How can a protein grip a surface that mixes many negative charges with a few greasy patches? This site on the PqqA binding protein from Gammaproteobacteria poses that problem: covering its nonpolar side chains also tends to strip water from the carboxylates beside them.

Target sequence: MSELLQTSGMDRTQVPRIEKHFRFQWEPAQDCYVLLYPEGMIKMNGSAGEILAVCDGERSIDDIIDLLQTKFPDAGDLADDILEFLTVAHEKRWIAVN

The starting design is an 84-residue minibinder that meets the site with its second and third helices: NMVLEELRKKIVYFRKKLAENPEDIEILKELIKEINANRKYAKEKHEEMNEEDKKEIREIYLTLLDVKFNVADALEKAKAKAAQ

The two are predicted to dock like this:
């Protein structure tokens, strides 16, 4: 699975943050997280919301994996799933990495 | 692609099973195991996929992740309620 992800250039030492032109917030009316931008919003599904909520520009991807593994102890290995999500989020320009 | 269709049908099944059993700890634990097994199955099959199918399986992995988080969240809530 890591080979599937290597073409994106993401690695576990990188530090993701939500792109500056988005505002990430909980939207009570939608019962979900959203990414707001000047002309609209993007509703986040459960996994996107959980992962993006911890993309703070200070946690590495490795830290994010550890945090979510701790929060969901019965979920099994989340590393490949989180790497795949972050790769796609980076391609969509939802996040930037340092 | 037959693998992609099979995985999509499994996602429908997982969502239905969660909706029917949102507080059953043992069912939710088993459901996570089944989702993880389907992730492994997809990994084993992806080596035969062309580039277009590999893009689709990435979308399926994200959907499996969404369902997995929904089940895991329901499981943590069920465990907290049982501990009251």
């Amino acid at each position: 699975m890591s080979e599937l992800l290597q073409t994106s250039g993401m690695d576990r030492t990188q530090v993701p943050r939500i792109e500056k032109h988005f505002r990430f917030q909980w939207e009570p009316a939608q019962d979900c997280y959203v990414l707001l931008y000047p002309e609209g919003m993007i509703k986040m599904n459960g996994s996107a919301g959980e992962i993006l909520a911890v993309c703070d520009g200070e946690r590495s991807i490795d830290d994010i994996i550890d945090l979510l593994q701790t929060k969901f102890p019965d979920a099994g290995d989340l590393a490949d799933d989180i790497l795949e999500f972050l790769t796609v989020a980076h391609e969509k320009r939802w996040i930037a990495v340092n | 692609n037959m693998v992609l269709e099979e995985l999509r049908k499994k996602i429908v099944y997982f969502r239905k099973k969660l909706a029917e059993n949102p507080e059953d700890i043992e069912i939710l634990k088993e459901l996570i195991k089944e989702i993880n097994a389907n992730r492994k199955y997809a990994k084993e099959k992806h080596e035969e996929m062309n580039e277009e199918d590999k893009k689709e399986i990435r979308e399926i992995y994200l959907t499996l992740l969404d369902v997995k988080f929904n089940v895991a969240d329901a499981l943590e809530k069920a465990k907290a309620k049982a501990a009251q």

Every structure and every shift in binding described here comes from computation, not experiment. All substitutions are in the binder, and each variant is compared with the parent, the best design so far.

What does K43R, which exchanges one positive side chain for another in helix 2, do?

Prediction: Predicted affinity is essentially unchanged, and the parent keeps K43. The lysine rests against target M1, whereas arginine touches target L4 and forms a salt bridge with E84. An added ion pair may only repay the cost of displacing water.

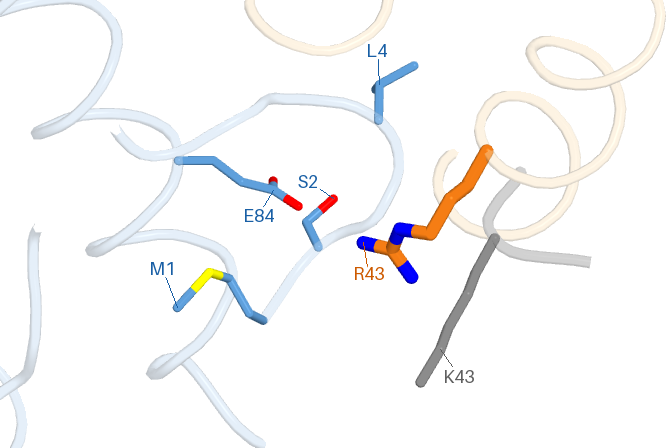
K43R near target M1, S2, L4 and E84, with the old side chain in gray, the new one in orange and target residues in blue. These views use one predicted model apiece and draw its polar contacts as dashes; the text goes by what most predictions agree on, which may be fewer bonds.

How does D66S, a smaller, neutral residue in helix 3, fare?

Prediction: This variant is a poorer predicted binder and is set aside. The aspartate touches target N45 and hydrogen-bonds to the backbone of G46 and S47, while serine holds no lasting contact. Backbone NH groups at the start of a helix, as here, probably favor a well-placed carboxylate.

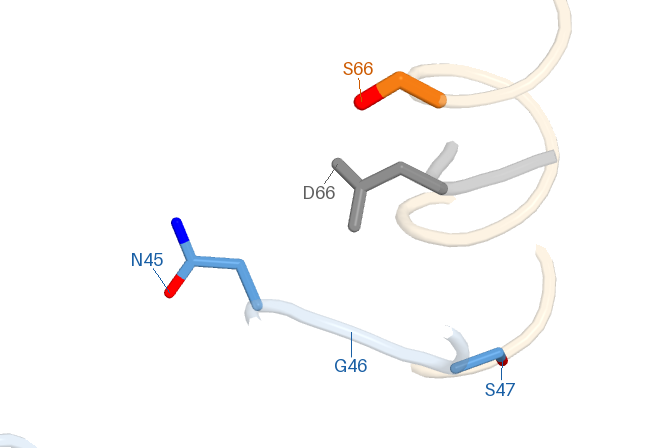
D66S beside target N45, G46 and S47.

What follows when I32E puts a charge in helix 2?

Prediction: The predicted effect is strongly negative, so I32 stays. Isoleucine lies against target loop residues D74 and A75; with glutamate, the binder cannot be placed reliably. Lost packing and repulsion from target D74 are plausible causes.

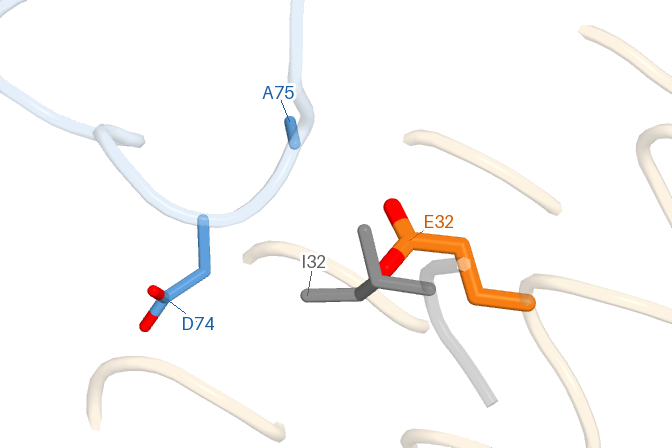
I32E with target D74 and A75.

Does the charge reversal E47K, also in helix 2, matter?

Prediction: It is predicted to improve binding, and this variant becomes the parent. Glutamate has no persistent partner and lysine only grazes target S2, so direct contacts explain little. A more positive binder may simply suit this acidic surface.

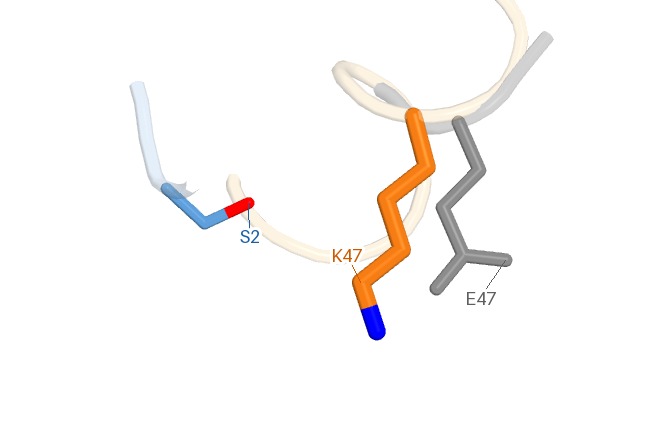
E47K near target S2, with the old binder laid onto the new pose.

What about R58V, a short, nonpolar residue in helix 3?

Prediction: Predicted affinity decreases, and R58 remains. Arginine touches target L5 and pairs with E91, whereas valine reaches only target L4. That nonpolar contact apparently cannot replace the salt bridge.

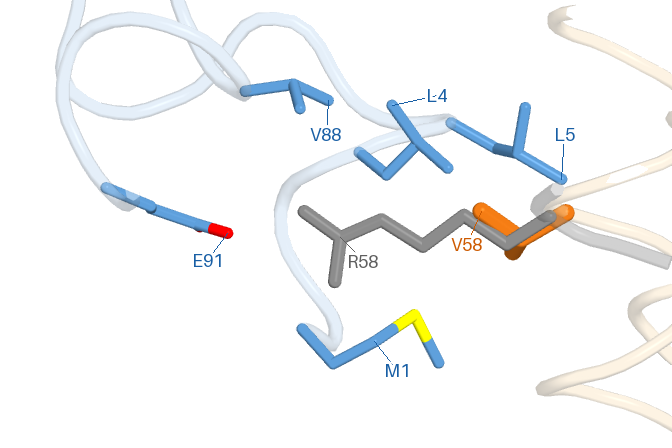
R58V among target M1, L4, L5, V88 and E91.

How does the binder respond to L62F + L75M, both in helix 3?

Prediction: It is expected to be a weaker binder, so both leucines stay. L62 sits against target V88, and phenylalanine adds target L5 and E84. Position 75 touches target D74 either way. The ring may fit awkwardly despite touching more, but neither substitution is tested alone.

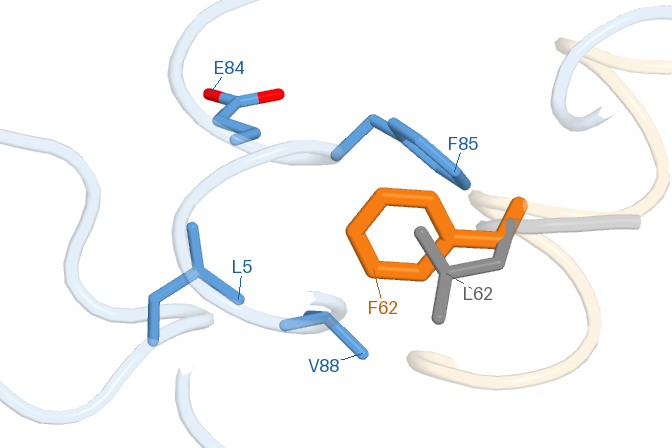
L62F with target L5, E84, F85 and V88.

What happens when D73I makes a helix 3 position nonpolar?

Prediction: Predicted affinity increases, and I73 is carried forward. The aspartate touches target F72 but sits close to the like charge of E50. Isoleucine rests against both, probably relieving repulsion while preserving packing.

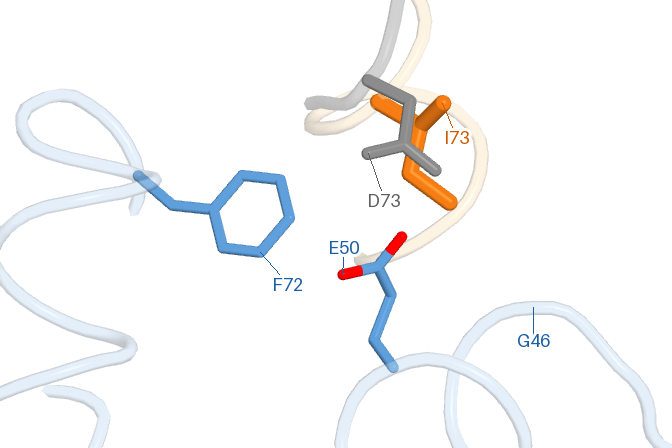
D73I beside target G46, E50 and F72.

What is the result of R39M + H46Q in helix 2?

Prediction: The pair gives a better predicted binder and a new parent. R39 forms salt bridges with target D81 and E84, while methionine merely brushes D81. H46 touches target E3 and L4; glutamine stays against L4 and hydrogen-bonds to its backbone. Meanwhile, binder R58 pairs with target E84, and binder Y61 shifts its hydrogen bond from E84 to D81. These new partnerships may offset the lost bridges, though neither substitution can be credited alone.

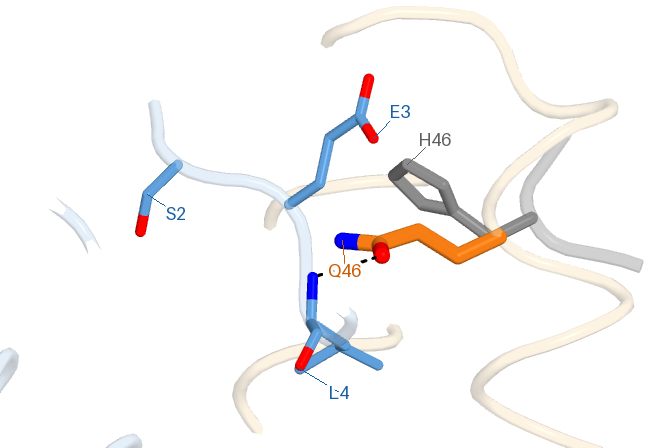
H46Q near target S2, E3 and L4.

What comes of adding polar groups to both helices with M39Q + F69Y?

Prediction: The predicted effect is positive, and both pass into the parent. Q39 hydrogen-bonds to target D81, which methionine scarcely reaches. Y69 keeps the ring's contacts with target S47, E50 and F72, trades I51 and L78 for G46, and hydrogen-bonds to E50. Neutral donors seem to suit these carboxylates, although their separate contributions are unknown.

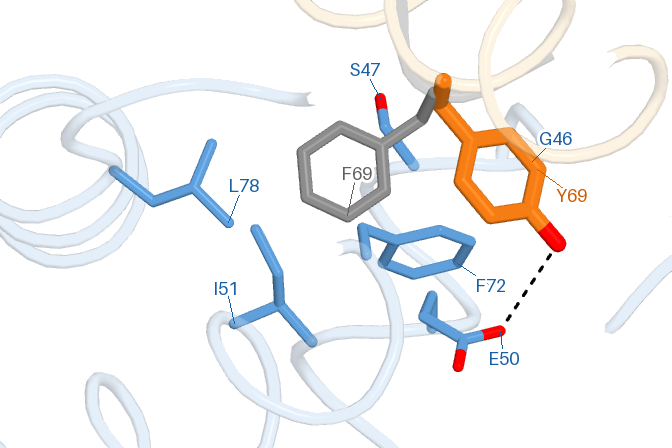
F69Y among target G46, S47, E50, I51, F72 and L78.

How does L62M, an unbranched replacement in helix 3, compare?

Prediction: It is predicted to impair binding and is dropped. In this parent, leucine contacts target E84, F85 and V88; methionine loses V88. Leucine's compact, branched shape probably fits this patch more closely.

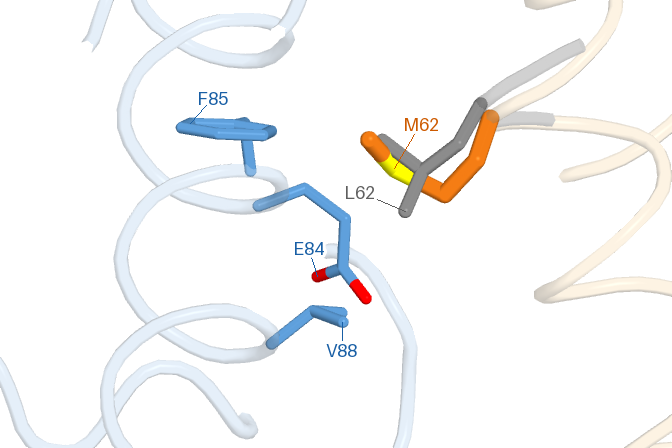
L62M against target E84, F85 and V88.

Does L75F, an aromatic ring farther along helix 3, make a difference?

Prediction: The predicted effect is neutral, and L75 is retained. Both side chains lie against target D74, a contact that binder I32 loses in the variant. The larger ring finds no new partner.

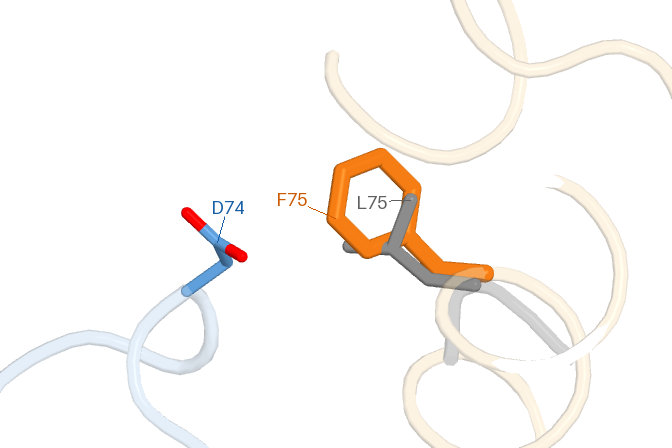
L75F beside target D74.

What if Q39Y + D66E enlarges a side chain on each helix?

Prediction: Predicted affinity decreases sharply, and neither is kept. Tyrosine touches target D80 but gives up the hydrogen bond to D81. Glutamate still touches target N45, yet loses the aspartate's hydrogen bonds to the G46 and S47 backbone and the S47 side chain. Charge alone seems insufficient at position 66, though Y39 may share the blame.

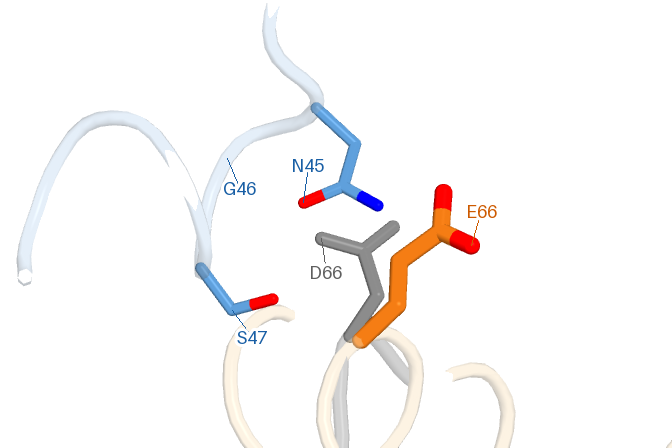
D66E with target N45, G46 and S47.

Where does L65E + K68H, in the middle of helix 3, lead?

Prediction: The variant is a far poorer predicted binder, and the parent stands. L65 lies against target D81 and K68 forms a salt bridge with it, but the variant has no dependable bound arrangement. Adding an acid beside D81 while removing its positive partner is a likely explanation.

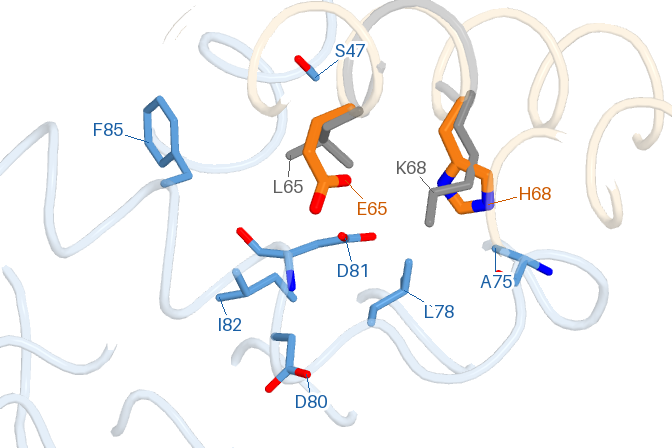
L65E + K68H laid onto the parent's pose, with target S47, A75, L78, D80, D81, I82 and F85.

What does shortening a polar side chain in helix 2 with N36S do?

Prediction: Binding is expected to stay about the same, and N36 remains. Asparagine hydrogen-bonds to the backbone of target A75, which serine only skims. That bond appears to contribute little.

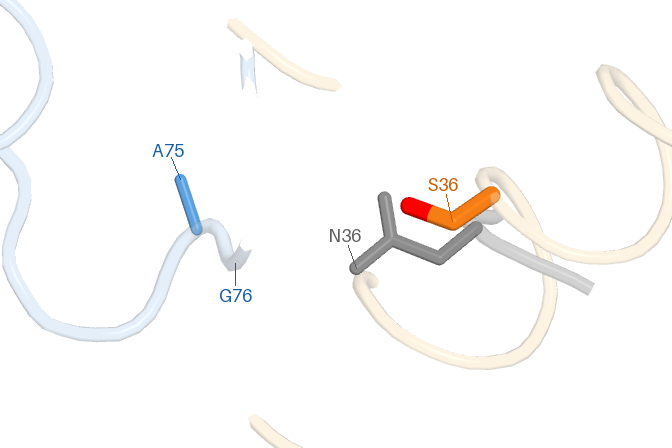
N36S near target A75 and G76.

How does Y69K, trading a ring for a positive charge in helix 3, turn out?

Prediction: A weaker binder is expected, so Y69 stays. Lysine still touches target G46, S47 and F72, but loses both the packing and the hydrogen bond with E50, despite their opposite charges. A rigid ring probably covers this surface better than a flexible chain.

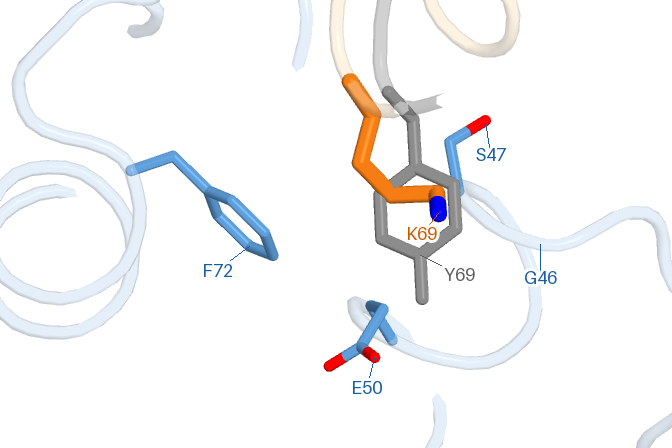
Y69K with target G46, S47, E50 and F72.

What is the effect of L65R, a long, basic residue in helix 3?

Prediction: It is predicted to impair binding severely and is discarded. Leucine touches target D81; arginine adds target S47, F85 and a hydrogen bond to the D81 backbone. However, binder R58 loses target V88 and E91, and binder L62 loses target F85. Accommodating a bulky charge here seems to disrupt the neighboring contacts.

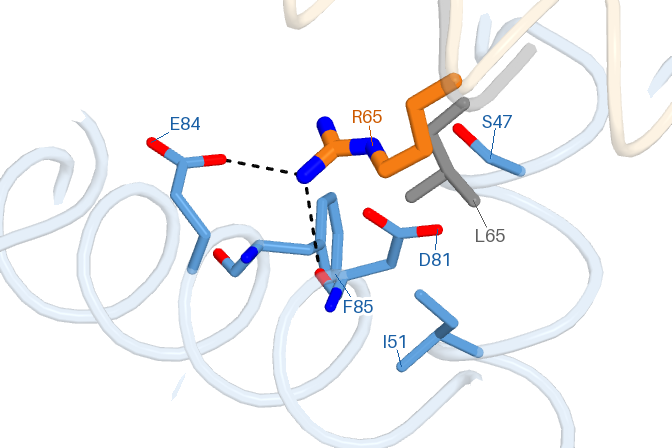
L65R among target S47, I51, D81, E84 and F85.

What does L62N, similar in size but polar, do in helix 3?

Prediction: Predicted affinity decreases greatly, and L62 is kept. Where leucine nestles against target E84, F85 and V88, asparagine makes only glancing contact with E84 and V88. An amide is probably a poor match for this largely nonpolar patch.

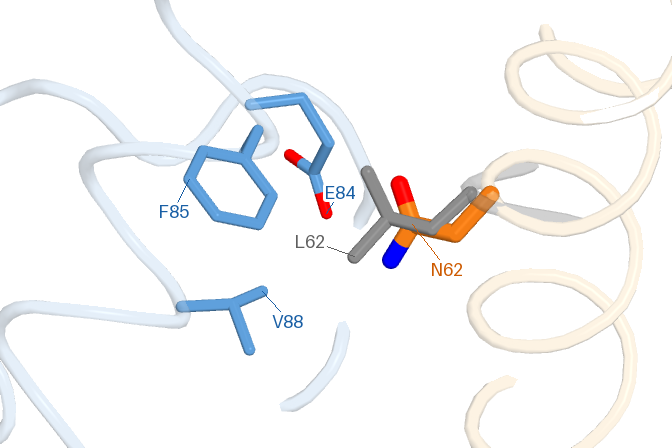
L62N beside target E84, F85 and V88.

The best design overall carries R39Q + H46Q + E47K + F69Y + D73I relative to the start. It is a far better predicted binder, with a confidently modelled interface.

Final sequence: NMVLEELRKKIVYFRKKLAENPEDIEILKELIKEINANQKYAKEKQKEMNEEDKKEIREIYLTLLDVKYNVAIALEKAKAKAAQ

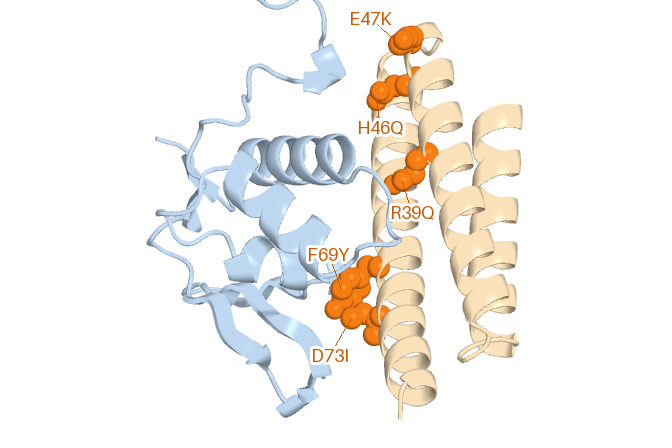
The whole final complex, with the target in pale blue, the binder in pale orange and side chains that differ from the start as orange spheres.

For this target, the predictions favor nonpolar side chains of moderate size at three binder positions: I32 against the target's D74 and A75, L62 against its E84, F85 and V88, and L65 against its D81. They also favor aspartate at 66 for the backbone of target G46 and S47, arginine at 58 to reach target E84 and E91, and an aromatic ring at 69 against target F72. Near the target's acids, neutral residues do well, with isoleucine at 73 and the hydrogen-bond donors Q39 and Y69 taken together. Lysine is preferred over glutamate at 47, while positions 36, 43 and 75 tolerate the single substitutions tried.

The predictions argue against acids at 32 or 73, a charge at 65, a different shape or polarity at 62, and a different reach at 66. Even on this acidic surface, positive charge is no general remedy, since it is disfavored in place of the leucine at 65 or the ring at 69.